Student: The target is a bacterial transferase hexapeptide repeat protein from Bacillota: MCNYDNVILDIAPVTIGNHCMLATHVQIYSAYHPLDPAGREAFIGLGKPVTLGDDVWVGGGSVILPGVTLGNNVIVGANSTVTKSFGDNVIIAGNPARILRENPNKFQK

The starting nanobody, numbered sequentially along its chain, is: QVQLVESGGGLVQPGRSLRLSCAASGYTLSLYYNAWYRQAPGKQRELVASIVSGSLINYADSVKGRFTISRDNGKNTVYLQMNSLKPEDTAVYYCNVDQDDYWGQGTQVTVSS

Structure prediction before any mutation:
């Protein structure tokens, strides 16, 4: 489920699992341009898929960059920039996002 | 301090199998991206397989259907089962955690007649 004002650029696939929540102003980018100027002048667009597992909650104003995969039961703190992939049962935040702590799954074993 | 210990490499004939292990200490693997990379002589390191969760697994095209990545959270160990090995699979195989941050020292896999 997405709240309003989310932006999803899906040049490559963006896959979101079950029971996910995107707060307002979350941006998911699966597209980028080459770092060299010649590539950008040639309008080369590149894609890396983005995948969110199940029970992912992305705090408002956060950005998820191309190629990121988040596992299951992940919380992304508000105003975070997720530049890397992370596993299961974790709270991440910051720019760049890092693990703050484990997120225990109290409702499922 | 984090330690990653790869094992299971060796010399094998084409068509045979090997299982690589990467045991971690000081680190709970399930919180992180886990991957196997390989580097053949004169080539850049390339991703072979990655696992984020039990169903969130990625493979390089060259190994799909032949290699299987898996993780045992109880043993805090990630595995790479390599079946139907080919000479082009010859490389040093590296365990990786948290993408660019933590790497093992590598284990040599040589596939030759």

Tutor: Every structure and binding effect here is a computer prediction, not a measurement.

Student: What do the binder swaps Ser30Lys, Leu56Phe and Gln99Asp do?

Tutor: Computed binding goes up, making this the running best. In CDR2, Leu56 rests on target Thr51 and Thr69, and Phe56 also covers target Gly53 and Gly71, where the absence of side chains probably suits a flat ring. In CDR1, position 30 trades a backbone hydrogen bond with target Asp88 for a salt bridge to Glu102. In CDR3, Asp99 stays against target Lys84 but loses glutamine's hydrogen bond to the Ser85 backbone. Elsewhere, binder Leu31 reaches target Ile99, and binder Ser53 loses its bond to target Asn72. No single swap can take the credit.

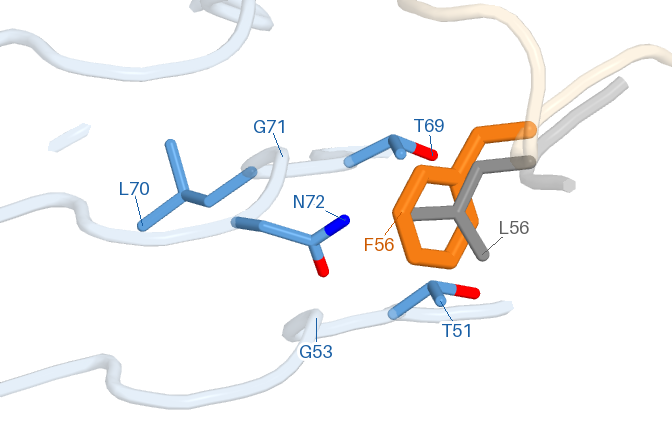
Leu56Phe, with the old side chain gray, the new one orange, and target residues including Thr51, Gly53, Thr69 and Gly71 blue. Throughout, dashed lines are the polar contacts of just the one model drawn; the description keeps to bonds found in a majority of the models.

Student: Building on that, what about Phe56Pro, Asp99Glu and Asp101Thr?

Tutor: Computed binding falls sharply, and no reliable bound arrangement emerges. Proline removes the ring covering the target's threonines and glycines, while threonine cannot keep binder Asp101's salt bridge to target Lys84. Either loss could matter.

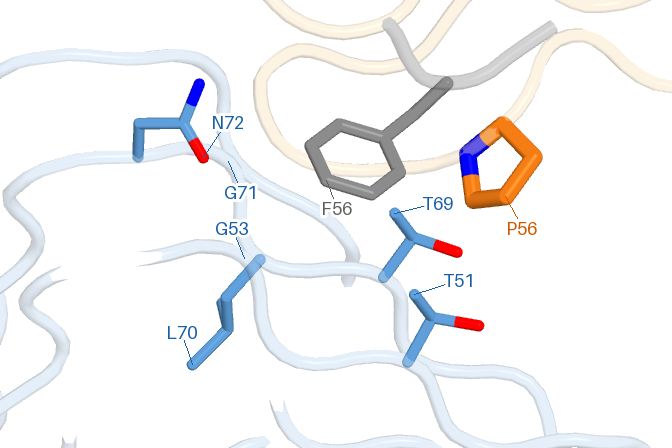
Phe56Pro laid onto the earlier design's pose, near target Thr51, Gly53, Thr69 and Gly71.

Student: And Val52Thr alone?

Tutor: It sends computed binding far down. Binder Val52 lies against target Thr69, and threonine keeps its shape but replaces a methyl with a hydroxyl. The spot may need a nonpolar group, though the variant cannot be placed firmly enough to tell.

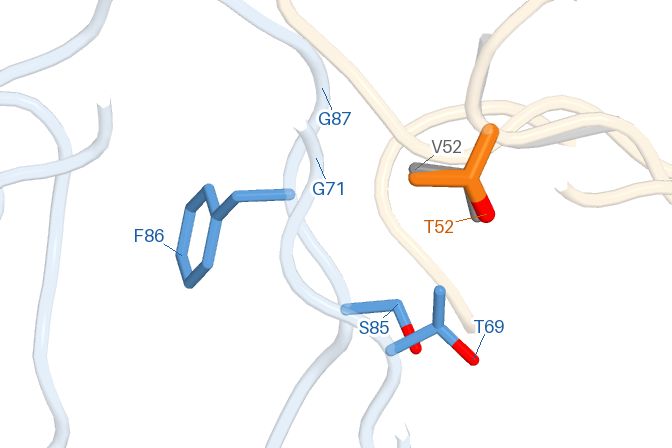
Val52Thr near target Thr69, Gly71 and Ser85.

Student: How do Tyr32Trp, Phe56Leu and Asp99Tyr fare?

Tutor: Computed binding drops steeply, leaving the docking uncertain. In the running best, binder Tyr32 nestles against target Phe86 and Ile99, where tryptophan may be too bulky. The other swaps remove the ring at 56 and a negative charge beside target Lys84.

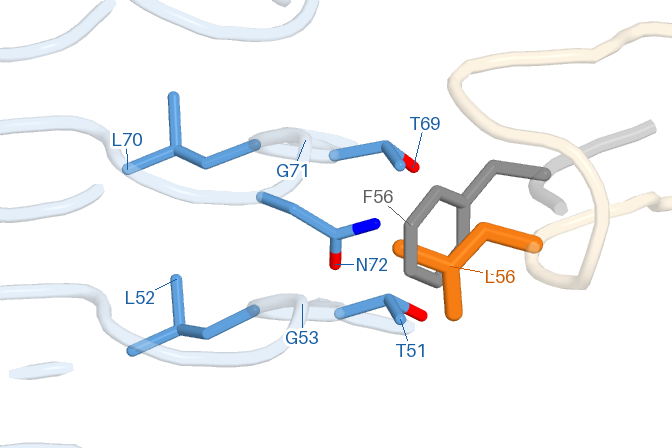
Phe56Leu near target Thr51, Gly53, Thr69 and Gly71.

Student: What about Ser55Ile with Asp101Tyr?

Tutor: There is a large fall in computed binding, with no dependable model of the complex. Binder Ser55 only grazes target Asn72, whereas Asp101 pairs with target Lys84. The lost charge is a plausible cause, but the isoleucine could contribute.

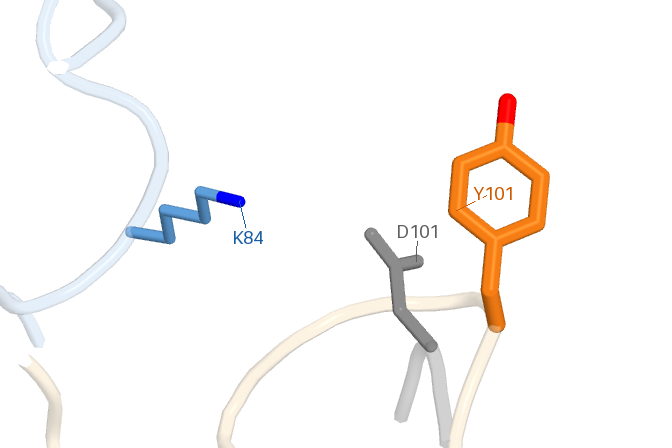
Asp101Tyr beside target Lys84.

Student: And Tyr32Arg with Ser53Thr?

Tutor: Computed binding goes down a long way, and the binder's placement is unresolved. Arginine brings charge to a position facing the target's hydrophobic Phe86 and Ile99. Threonine's extra methyl might also crowd the spot where binder Ser53 hydrogen-bonds to target Asp88.

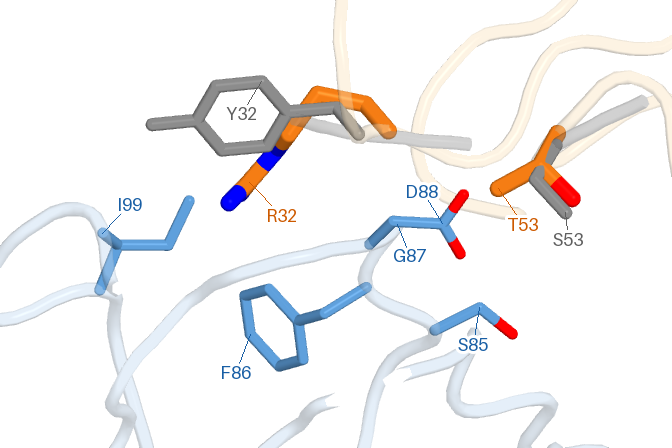
Tyr32Arg and Ser53Thr near target Phe86, Asp88 and Ile99.

Student: What does Phe56Trp do by itself?

Tutor: Computed binding goes down. Tryptophan still covers target Thr51, Gly53 and Thr69 but misses Gly71, and a new hydrogen bond from binder Asp99 to the target Ser85 backbone does not compensate. The larger ring seems to fit this patch less well.

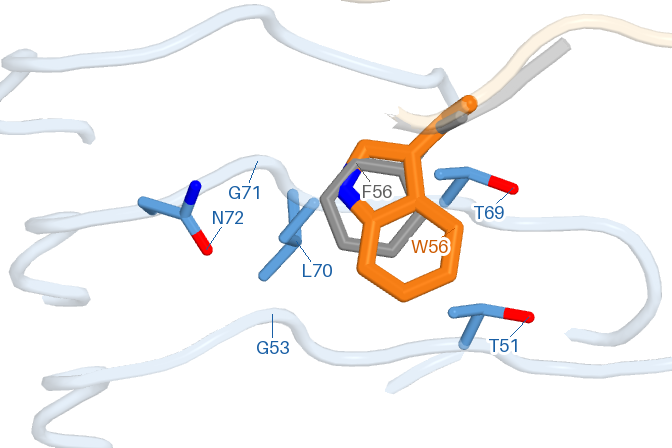
Phe56Trp near target Thr51, Gly53, Thr69 and Gly71.

Student: And Phe56Asn?

Tutor: That lowers computed binding too. Asparagine keeps only the contact with target Thr69, and binder Ser53 loses its hydrogen bond to target Asp88. Taken with the tryptophan result, this suggests the patch favors a nonpolar face of about phenylalanine's size.

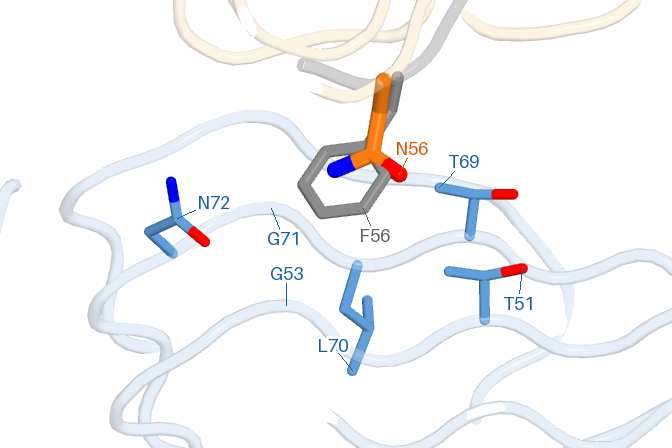
Phe56Asn near target Thr51, Gly53, Thr69 and Gly71.

Student: What happens with Tyr33Trp, Phe56Arg and Asp99Gln?

Tutor: Computed binding goes far down. Arg56 hydrogen-bonds to target Asn72 but gives up Thr51 and Gly71, and binder Leu31 leaves target Ile99. Trp33 touches target Ser85 as tyrosine does, while Gln99 regains the bond to that serine's backbone but carries no charge for Lys84. The added hydrogen bonds apparently cannot offset what is lost.

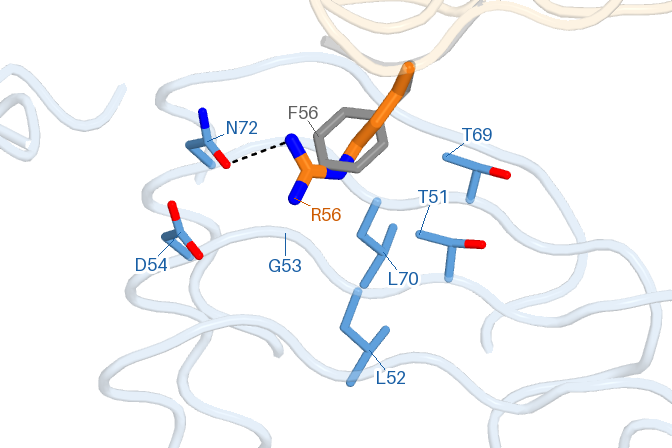
Phe56Arg near target Thr51, Gly53, Thr69 and Asn72.

Student: How about Tyr33Arg with Asp101Glu?

Tutor: Computed binding rises, and both swaps join the running best. Glu101 keeps the salt bridge to target Lys84 and now also lies against it, plausibly thanks to its extra methylene. Arg33 preserves the contact with target Ser85. Binder Asp99 gains a hydrogen bond to that serine's backbone, while binder Leu31 loses touch with target Val90. The two swaps' contributions cannot be separated.

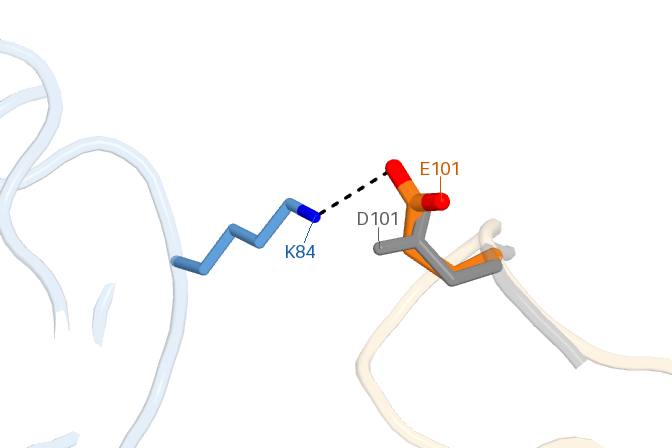
Asp101Glu beside target Lys84.

Student: From there, what do Tyr32Met, Ser53Glu and Phe56Glu do?

Tutor: They bring computed binding down heavily, and no trustworthy complex results. Both aromatic rings disappear from their target patches, and binder Glu53 would probably put a negative charge beside target Asp88.

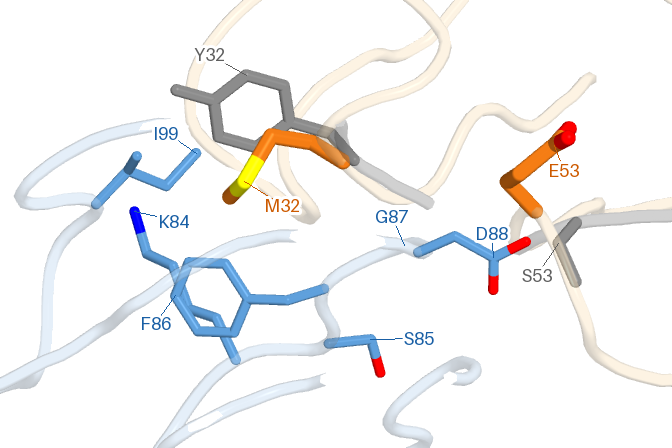
Tyr32Met and Ser53Glu near target Phe86, Asp88 and Ile99.

Student: And Ser53Gly alone?

Tutor: Computed binding goes up, so this variant becomes the running best. Serine's hydrogen bond to target Asp88 is gone, and the new glycine only brushes target Gly87 and Asp88. However, the backbone of neighboring binder Gly54 now bonds to Asp88. Removing the side chain may give the loop the room or flexibility to make that bond.

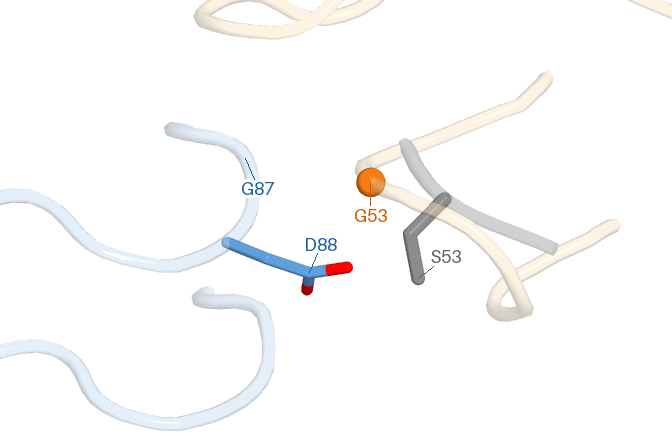
Ser53Gly near target Gly87 and Asp88.

Student: What about Lys30His, Leu31Asn and Tyr32Met?

Tutor: Computed binding drops a great deal. Binder Lys30 by now only skims the target, as does histidine. Asn31 keeps the backbone bond to target Gly87 and the contact with Ile99, but loses Glu102. Met32 still meets target Phe86 and Ile99. Farther away, binder Glu101 loses both its packing and its salt bridge with target Lys84, so these CDR1 residues may help seat the whole binder.

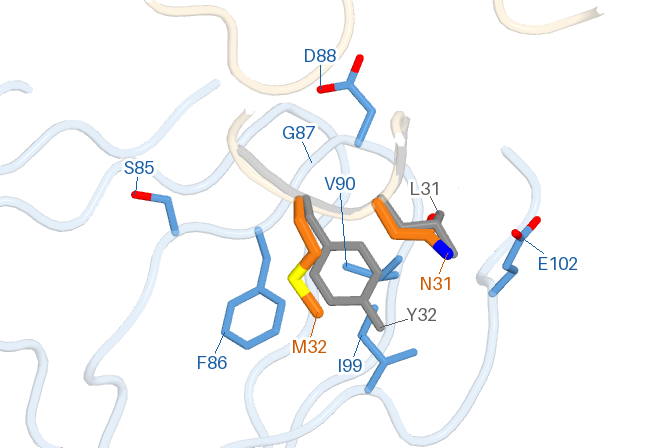
Leu31Asn and Tyr32Met near target Phe86, Gly87, Ile99 and Glu102.

Student: How does the binder fare with Gly53Asp and Asp98Leu?

Tutor: The fall in computed binding is large. Asp53 hydrogen-bonds to the backbone of target Asp88, but brings two negative charges together, and binder Gly54 loses its bond there. Leu98 hardly reaches target Lys84, where aspartate makes a salt bridge. Both changes look electrostatically costly, despite a new bond from binder Asp99 to target Ser85.

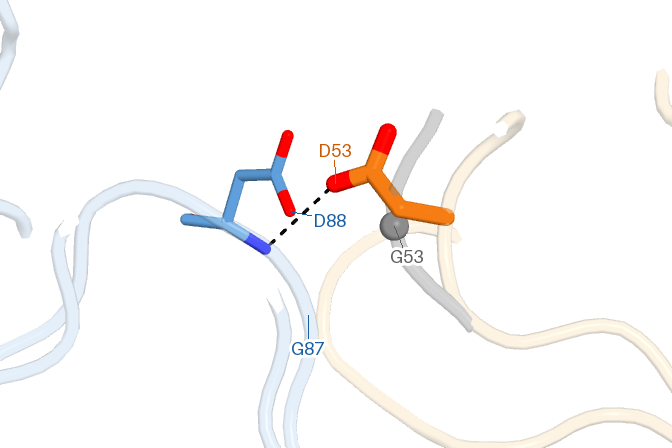
Binder Gly53Asp near target Gly87 and Asp88.

Student: And Leu31Ile, Gly54Met and Phe56Leu?

Tutor: Computed binding declines steeply. Leu56 holds target Thr69 and Gly71 but loses Thr51, Gly53 and Asn72, all reached by phenylalanine in the running best. Ile31 trades target Glu102 for Val90, and binder Glu101 packs less against target Lys84. The backbone bonds at binder positions 31 and 54 survive, so the missing ring is a reasonable suspect, though it is not isolated.

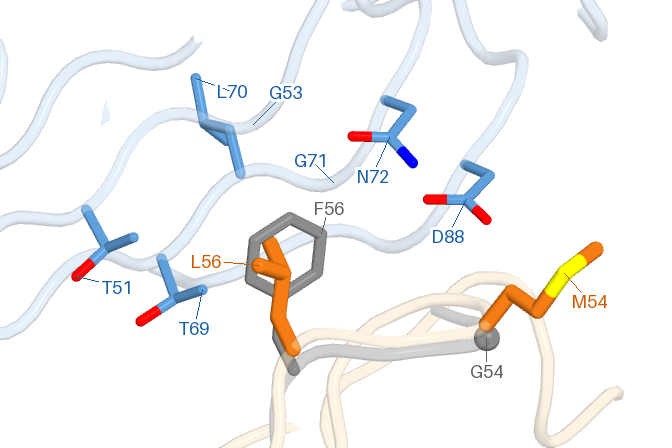
Phe56Leu and Gly54Met near target Thr51, Thr69, Gly71 and Asp88.

Student: What do Arg33Thr and Asp99Val do?

Tutor: Computed binding goes down sharply. Thr33 scarcely reaches target Ser85, which arginine lies against. Val99 loses the bond to that serine's backbone and most of the contact with target Lys84, and binder Glu101 also stops packing against the lysine. These short, branched side chains seem to lack the reach or charge this polar area favors.

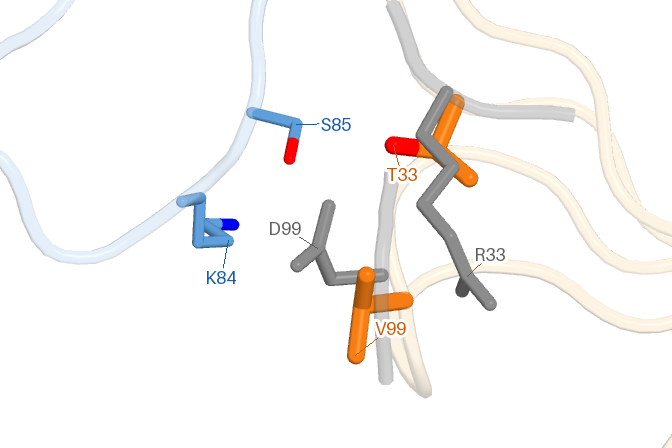
Asp99Val and Arg33Thr near target Lys84 and Ser85.

Student: Which design is best overall?

Tutor: The one carrying Ser30Lys, Tyr33Arg, Ser53Gly, Leu56Phe, Gln99Asp and Asp101Glu. Its computed binding is far above the start's, and its interface is predicted with confidence: QVQLVESGGGLVQPGRSLRLSCAASGYTLKLYRNAWYRQAPGKQRELVASIVGGSFINYADSVKGRFTISRDNGKNTVYLQMNSLKPEDTAVYYCNVDDDEYWGQGTQVTVSS

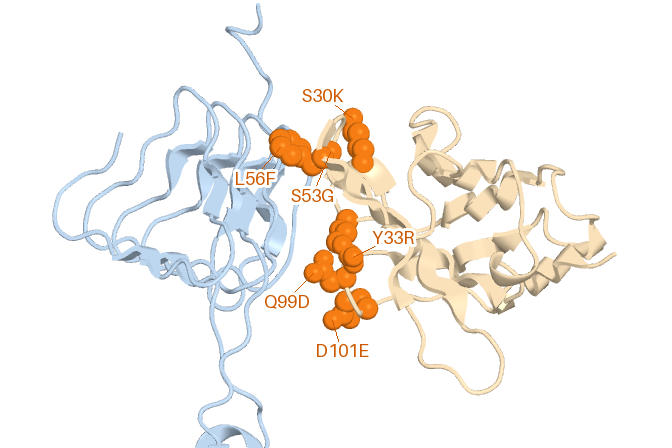
The final complex, with the target pale blue, the binder pale orange and side chains that differ from the start as orange spheres.

Student: So what does this target want from a binder?

Tutor: In CDR2, the predictions favor phenylalanine at 56 over the target's threonine and glycine patch, nonpolar Val52 against target Thr69, and glycine at binder 53, with the Gly54 backbone bonding to target Asp88.

In CDR1, they favor Leu31 and Tyr32 against the hydrophobic area around target Phe86 and Ile99, a backbone bond to target Gly87, and a side chain at 33 long enough to reach target Ser85. In CDR3, they favor the acidic Asp98, Asp99 and Glu101 around target Lys84.

They disfavor a larger ring or a small polar residue at binder 56, and a hydroxyl at 52. On the less direct evidence of combined swaps, they also disfavor an acid at binder 53, replacing Tyr32, and removing negative charge from around target Lys84.